Researcher: The target is a PadR family transcriptional regulator from unclassified Candidatus Gracilibacteria.

Target sequence: MENKIQSQMRKGILDFLILGILKKGETYGAEIIETLKESDLIVVEGTVYPLLSRLIKDSMISYYWVESDSGHPRKYFKLTKSGEDAFDLMGKSWSEIKNTVQKILEK

Starting minibinder: SRRALKRRIARELQRRFPNYKDESYKEAVAILAADDDDDDDDDDDDDDDAIKDALEILKRAYPELAEVVKEILLND

A model of the two together, with the target as the first chain:
């Protein structure tokens, strides 16, 4: 029950947080996952990588391949212009949600 | 169904290559293994897109694993 409720409430937050991480700088998926884990979110690779794939399809992020001296190429993700605009709208939406919660639940 | 095929590809990759730690491998497997807590009411196009995405990742980053996926698809 609680995990399902938490999962439903987290879906929009994870999008917003990933875009926010990439607004600070492009990086690879393992770093995004580590940043989310360090912030006391219970996230796993099985959750984050499919979400990155969907953000690419929605044109919110893009990526390029980075060659490795001794390993396989890997994706580095970056925010698109549409992703920057979406991040700004998500920030406004979260602020409005906060205000609505305060109005309803505090009195 | 396409979701069952998607899942089977993920399991077969993990069975054959359990020690791979490469990020592109992990990404491809995660995309293939992804499930919602919802039942099976999904669009087959979404599952086909996941298979295509995983295959494209492997073709670019890990061609020998891409061939394994192609073999699984041929035997479906």
């Amino acid at each position: 029950m609680e995990n399902k409720i938490q999962s439903q409430m987290r879906k929009g937050i994870l999008d917003f947080l990933i875009l926010g991480i990439l607004k600070k700088g492009e990086t690879y998926g393992a770093e995004i996952i580590e940043t989310l884990k360090e912030s006391d979110l219970i996230v796993v690779e099985g959750t984050v990588y499919p979400l990155l794939s969907r953000l690419i399809k929605d044109s919110m992020i893009s990526y390029y391949w980075v060659e490795s001296d001794s390993g396989h190429p890997r994706k580095y993700f970056k925010l698109t212009k549409s992703g920057e605009d979406a991040f700004d709208l998500m920030g406004k939406s979260w602020s409005e949600i906060k205000n609505t919660v305060q109005k309803i639940l505090e009195k | 169904s396409r979701r069952a095929l998607k899942r089977r590809i993920a399991r077969e990759l993990q069975r054959r290559f359990p020690n791979y730690k490469d990020e592109s491998y992990k990404e491809a497997v995660a995309i293939l293994a992804a499930d919602d807590d919802d039942d099976d009411d999904d669009d087959d196009d979404d599952d086909d897109d996941a298979i295509k995405d995983a295959l494209e990742i492997l073709k670019r980053a890990y061609p020998e694993l891409a061939e394994v996926v192609k073999e699984i698809l041929l035997n479906d």

Modeller: All structures and outcomes here are computed predictions, not measurements.

Researcher: Would mutating the binder with p.Lys26Arg, p.Glu27Met and p.Ile57Thr compromise its hold?

Modeller: Unlikely; the predicted hold stays about the same. Arg26 preserves the salt bridge to target Glu45. Met27 trades a salt bridge with target Lys75 for packing on Phe77, while Thr57 hydrogen-bonds to that lysine. The starting design remains the current lead.

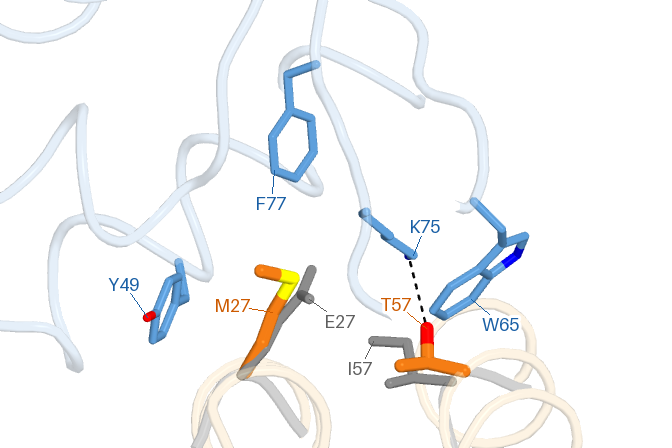
Binder p.Glu27Met and p.Ile57Thr beside target Tyr49, Trp65, Lys75 and Phe77, with old side chains gray, new ones orange and target residues blue. Dashes in these pictures mark polar contacts in a single prediction; some don't hold up in repeat predictions, and the text doesn't count them.

Researcher: Do p.Ser24Thr, p.Glu27Gln and p.Ala34Leu make a stronger binder or a weaker one?

Modeller: A weaker one, as modelled. Thr24 still hydrogen-bonds to the backbone of target Pro73, and Leu34 still rests on target Pro50. Neutral Gln27 gives up the Lys75 salt bridge without a new partner, which may contribute.

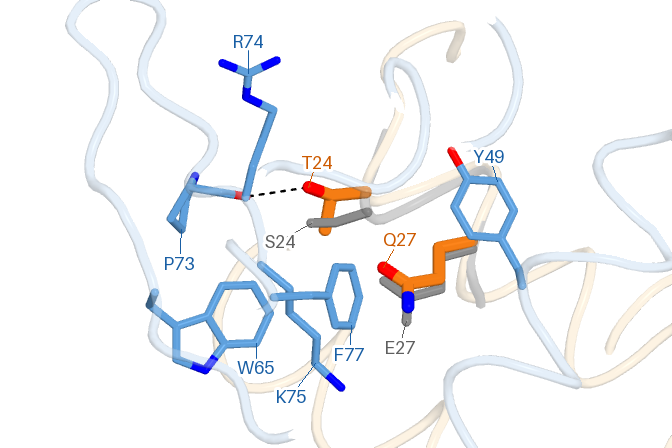
Binder p.Glu27Gln and p.Ser24Thr near target Tyr49, Pro73 and Lys75.

Researcher: Do p.Glu23Phe, p.Glu27Pro and p.Arg60Asp disrupt association?

Modeller: Yes, severely in the prediction, which finds no reliable placement. Phenylalanine cannot reproduce Glu23's hydrogen bonds to target Tyr49 and the Gly29 and Ala30 backbone. Proline may distort the binder's second helix, and Asp60 could repel Arg60's partner, target Glu67.

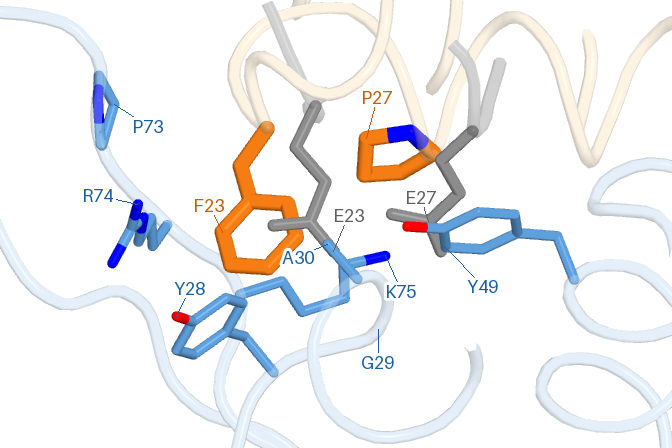
Binder p.Glu23Phe and p.Glu27Pro near target Gly29, Ala30, Tyr49 and Lys75.

Researcher: Do p.Lys26Arg, p.Glu27Met, p.Asp45Glu and p.Asp46Glu do anything to binding?

Modeller: Yes, they are predicted to strengthen it, and this becomes the current lead. Arg26 pairs with target Glu45, and Met27 again suits the aromatic surface of target Tyr49 and Phe77. Neither new glutamate makes steady contact, but binder Glu56 now engages target Tyr63 and Lys75. The first two mutations also appeared in the neutral first round, so the credit is uncertain.

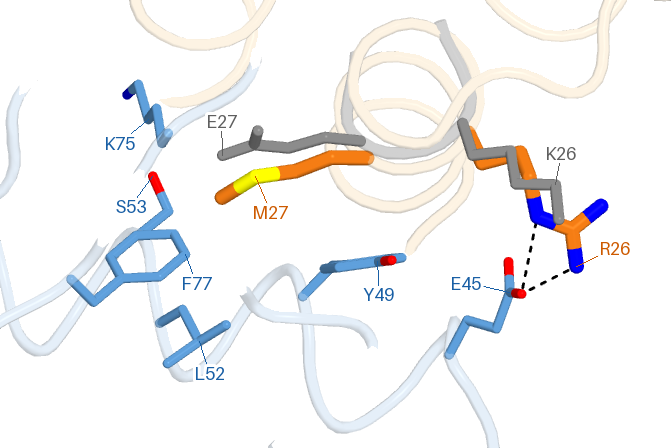
Binder p.Glu27Met and p.Lys26Arg near target Glu45, Tyr49, Lys75 and Phe77.

Researcher: Would p.Arg60Leu with p.Tyr62Phe loosen the current lead's grip?

Modeller: Yes, probably by a lot. Phe62 lies against target His72 as tyrosine did. Arg60 spanned target Trp65 and Pro73, whereas the shorter leucine reaches only Trp65, and binder Glu56 loses its Lys75 salt bridge. Reach and charge may both matter.

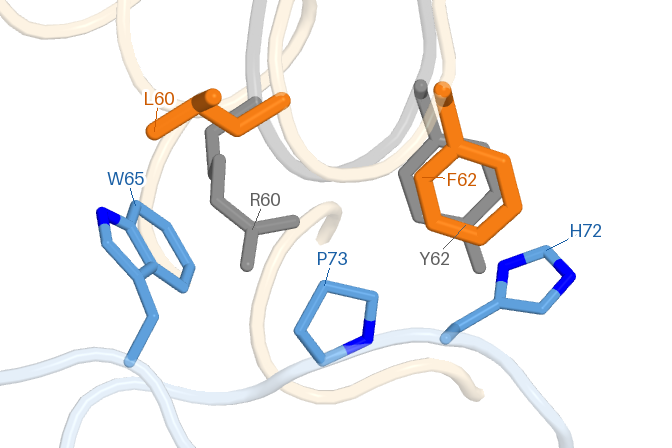
Binder p.Arg60Leu and p.Tyr62Phe beside target Trp65, His72 and Pro73.

Researcher: Is the p.Arg26Tyr and p.Glu56Lys variant stronger or weaker?

Modeller: Far weaker by prediction, with no dependable complex. Tyrosine lacks the charge that paired with target Glu45, and Lys56 puts a positive charge where glutamate attracted target Lys75. Either could be responsible.

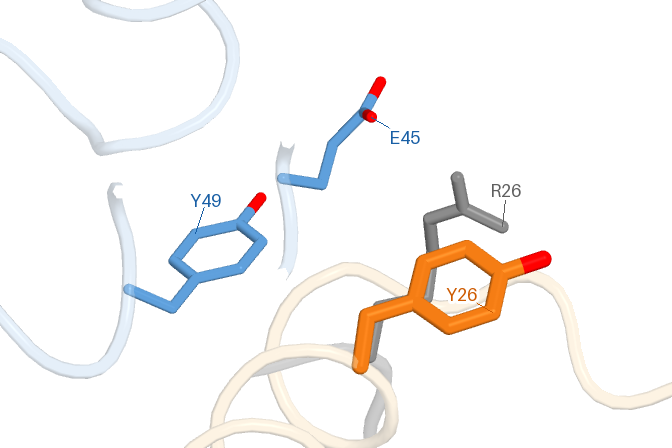
Binder p.Arg26Tyr near target Glu45 and Tyr49.

Researcher: Do p.Arg26Asn and p.Ala30Lys interfere with association?

Modeller: Yes, modelled association suffers. Asn26 reduces the salt bridge with target Glu45 to a hydrogen bond. Lys30 extends its packing from target Tyr49 to Glu45 and Gly46, but apparently cannot compensate. Salt bridges to target Arg74 and Lys75 also disappear.

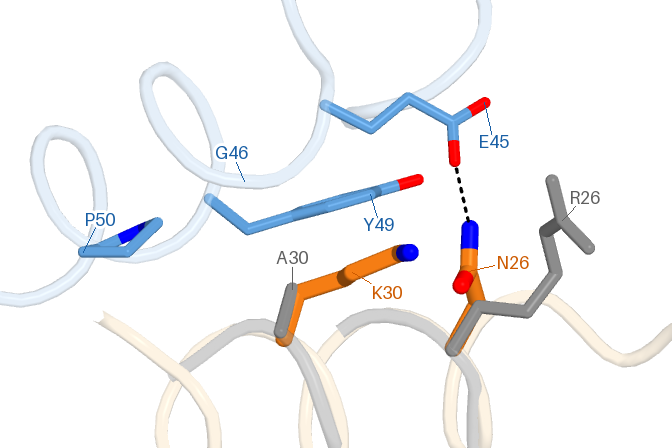
Binder p.Ala30Lys and p.Arg26Asn beside target Glu45, Gly46 and Tyr49.

Researcher: Do p.Ser24Pro, p.Asp39Glu and p.Leu55Ile affect binding at all?

Modeller: Yes, they are expected to weaken it. Pro24 only grazes target Pro73, where serine hydrogen-bonded to the backbone. Glu39 and Ile55 have no lasting target contacts, and the cause cannot be pinned on one mutation.

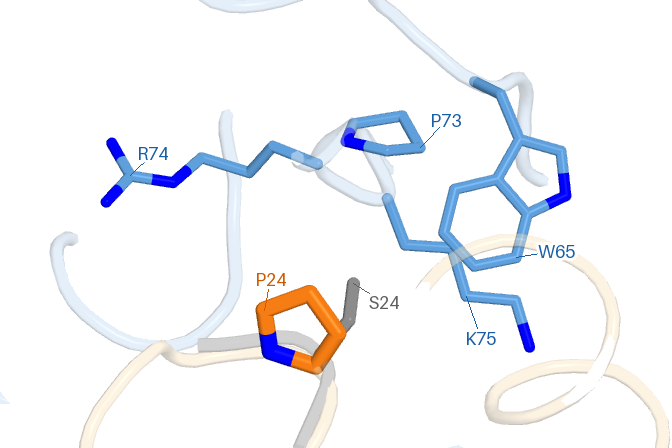
Binder p.Ser24Pro near target Trp65, Pro73 and Arg74.

Researcher: Would p.Ala30Leu and p.Asp49Tyr compromise the hold?

Modeller: Unlikely; it probably stays the same, and the current lead stands. Leu30 adds packing on target Glu45 and Gly46, while the binder's new Tyr49 leans on target Lys57 in place of a salt bridge. Both sites seem to have room for bulk.

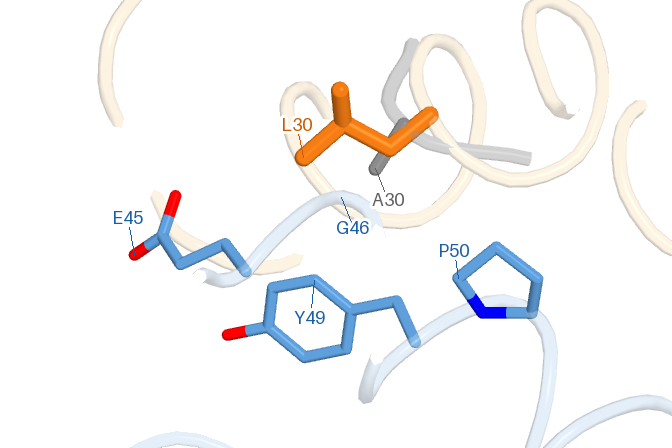
Binder p.Ala30Leu beside target Glu45, Gly46, Tyr49 and Pro50.

Researcher: Which describes p.Asp38Ser, p.Asp53Thr and p.Glu56Phe: stronger or weaker?

Modeller: Much weaker, in a prediction that cannot settle the binder in place. Asp38 had no steady partner, but Asp53 hydrogen-bonded to target Ser53, and Glu56 engaged target Tyr63 and Lys75. Stripping acids from the third helix plausibly suits this lysine-bearing surface poorly.

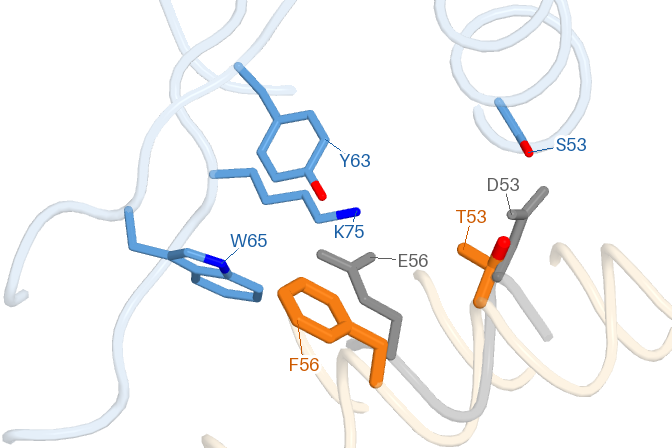
Binder p.Glu56Phe and p.Asp53Thr near target Ser53, Tyr63, Trp65 and Lys75.

Researcher: Do p.Glu23His, p.Asp37Leu and p.Ile57Glu disrupt association?

Modeller: Yes, predicted association drops sharply, leaving no trustworthy arrangement. Histidine is probably a poor substitute for Glu23's carboxylate against the target's Gly29 and Ala30 backbone. Leu37 cannot make aspartate's hydrogen bond to target Ser7, and Glu57 puts charge where isoleucine packed on target Trp65.

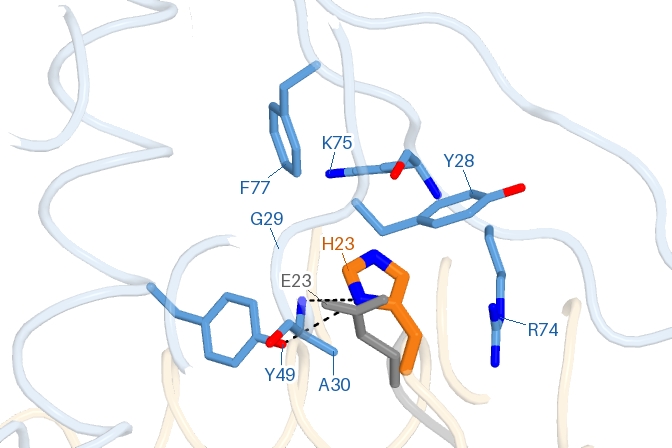
Binder p.Glu23His near target Gly29, Ala30, Tyr49 and Arg74.

Researcher: Do p.Ser24Pro and p.Tyr62His do anything to binding?

Modeller: Yes, computed binding strengthens, making this the current lead. The local contacts don't explain it: Pro24 loses serine's hydrogen bond to target Pro73, and His62 merely brushes target His72. Elsewhere, binder Asp22 regains His72, Met27 adds target Lys75 and Glu46 pairs with target Arg54, though other contacts go. Given round eight, proline's effect may depend on the accompanying mutations.

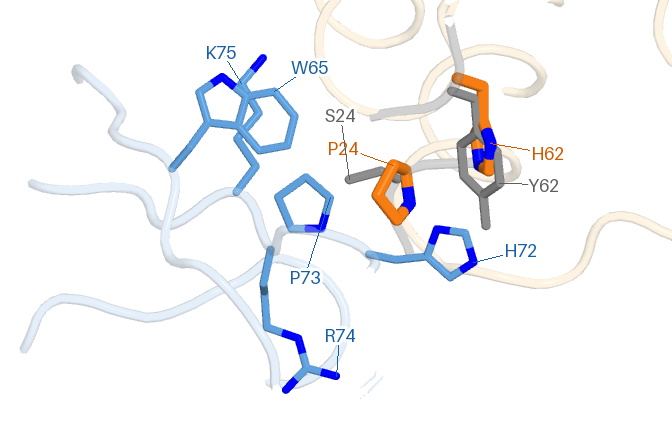
Binder p.Ser24Pro and p.Tyr62His near target Trp65, His72 and Pro73.

Researcher: Would p.Ile31Val and p.Glu56His compromise the hold?

Modeller: Yes, likely a great deal. Ile31 packed on target Ser53, which the smaller valine hardly reaches. His56 keeps the hydrogen bond to target Tyr63 but lacks glutamate's charge, and Met27 loses touch with target Lys75. Looser packing and lost charge could both contribute.

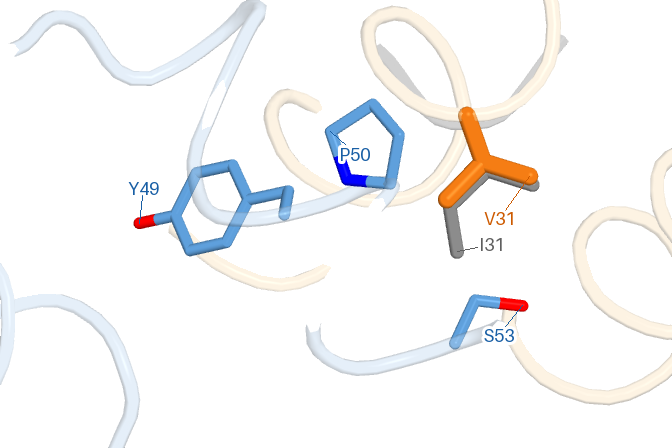
Binder p.Ile31Val beside target Tyr49, Pro50 and Ser53.

Researcher: Do p.Met27Ala and p.Glu67Tyr give a stronger binder or a weaker one?

Modeller: A far weaker one, as predicted. Methionine covered target Tyr49, Lys75 and Phe77, while alanine retains only Tyr49. Binder position 67 has no steady target contact either way, so the lost packing is the likelier cause.

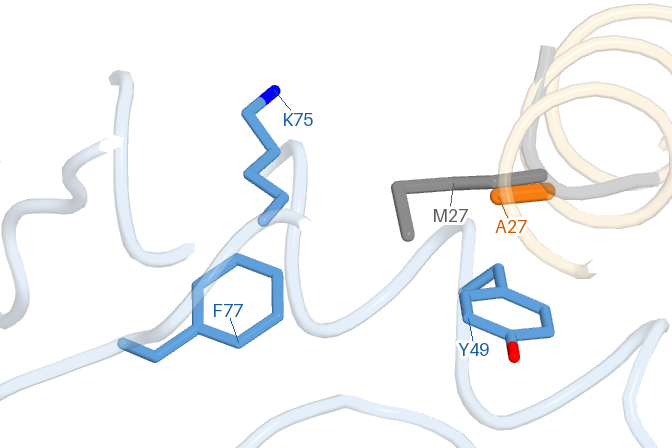
Binder p.Met27Ala beside target Tyr49, Lys75 and Phe77.

Researcher: Do p.Glu23Leu, p.Arg26Phe, p.Met27Leu and p.Arg60Ile disrupt association?

Modeller: Yes, heavily in the model, with no convincing bound position. These hydrophobic side chains cannot supply Glu23's hydrogen bonds or the arginines' salt bridges to target Glu45 and Glu67. Branched Leu27 may also fit less well than flexible methionine.

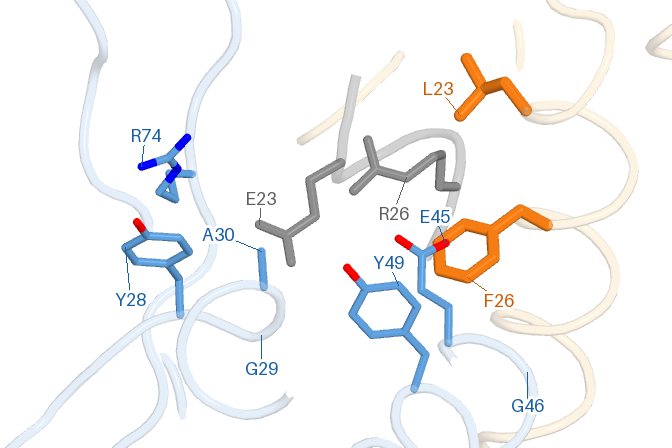
Binder p.Glu23Leu and p.Arg26Phe, overlaid on the earlier design's pose, near target Gly29, Ala30, Glu45 and Tyr49.

Researcher: Do p.Asp49Ala, p.Lys59Arg and p.Lys70Glu change binding at all?

Modeller: Yes, predicted binding improves, and all three carry forward. Ala49 still packs on target Lys57 without aspartate's salt bridge, and binder Glu56 gains packing on target Tyr63. Arg59 and Glu70 make no steady target contact. Alanine may favor the helix, but the contacts alone don't explain the gain.

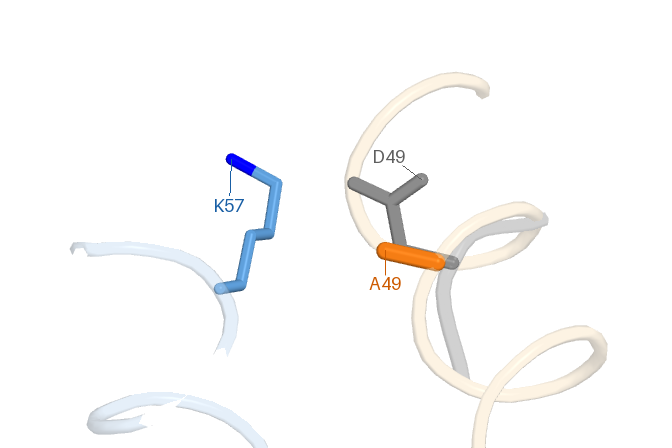
Binder p.Asp49Ala beside target Lys57.

Researcher: Which design is best overall?

Modeller: That one, combining rounds four, twelve and sixteen. It has a confidently modelled interface and is predicted to bind far better than the start.

Final sequence: SRRALKRRIARELQRRFPNYKDEPYRMAVAILAADDDDDDDDDDEEDDAAIKDALEILRRAHPELAEVVEEILLND

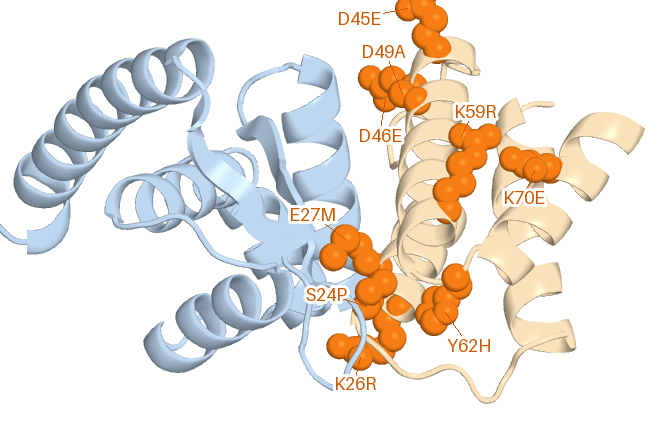
The final complex, with target pale blue, binder pale orange and side chains differing from the start as orange spheres.

Researcher: What does this target want from a binder?

Modeller: Mutations came in groups, so each preference is an inference. On the binder's second helix, the predictions favor Glu23 hydrogen-bonding to target Tyr49 and the Ala30 backbone, and a positive residue at 26 facing target Glu45. They also favor a long, flexible hydrophobic residue like Met27 across target Tyr49, Lys75 and Phe77, with Ile31 against target Ser53.

On the third helix, they favor acids at 53 and 56 near target Ser53, Tyr63 and Lys75, an uncharged residue like Ile57 on target Trp65, and Arg60 reaching target Trp65, Pro73 and Glu67. Binder positions 30 and 49 appear more tolerant. The predictions argue against shrinking 27 or 31, and against neutralizing or reversing the charges at 23, 26, 56 and 60.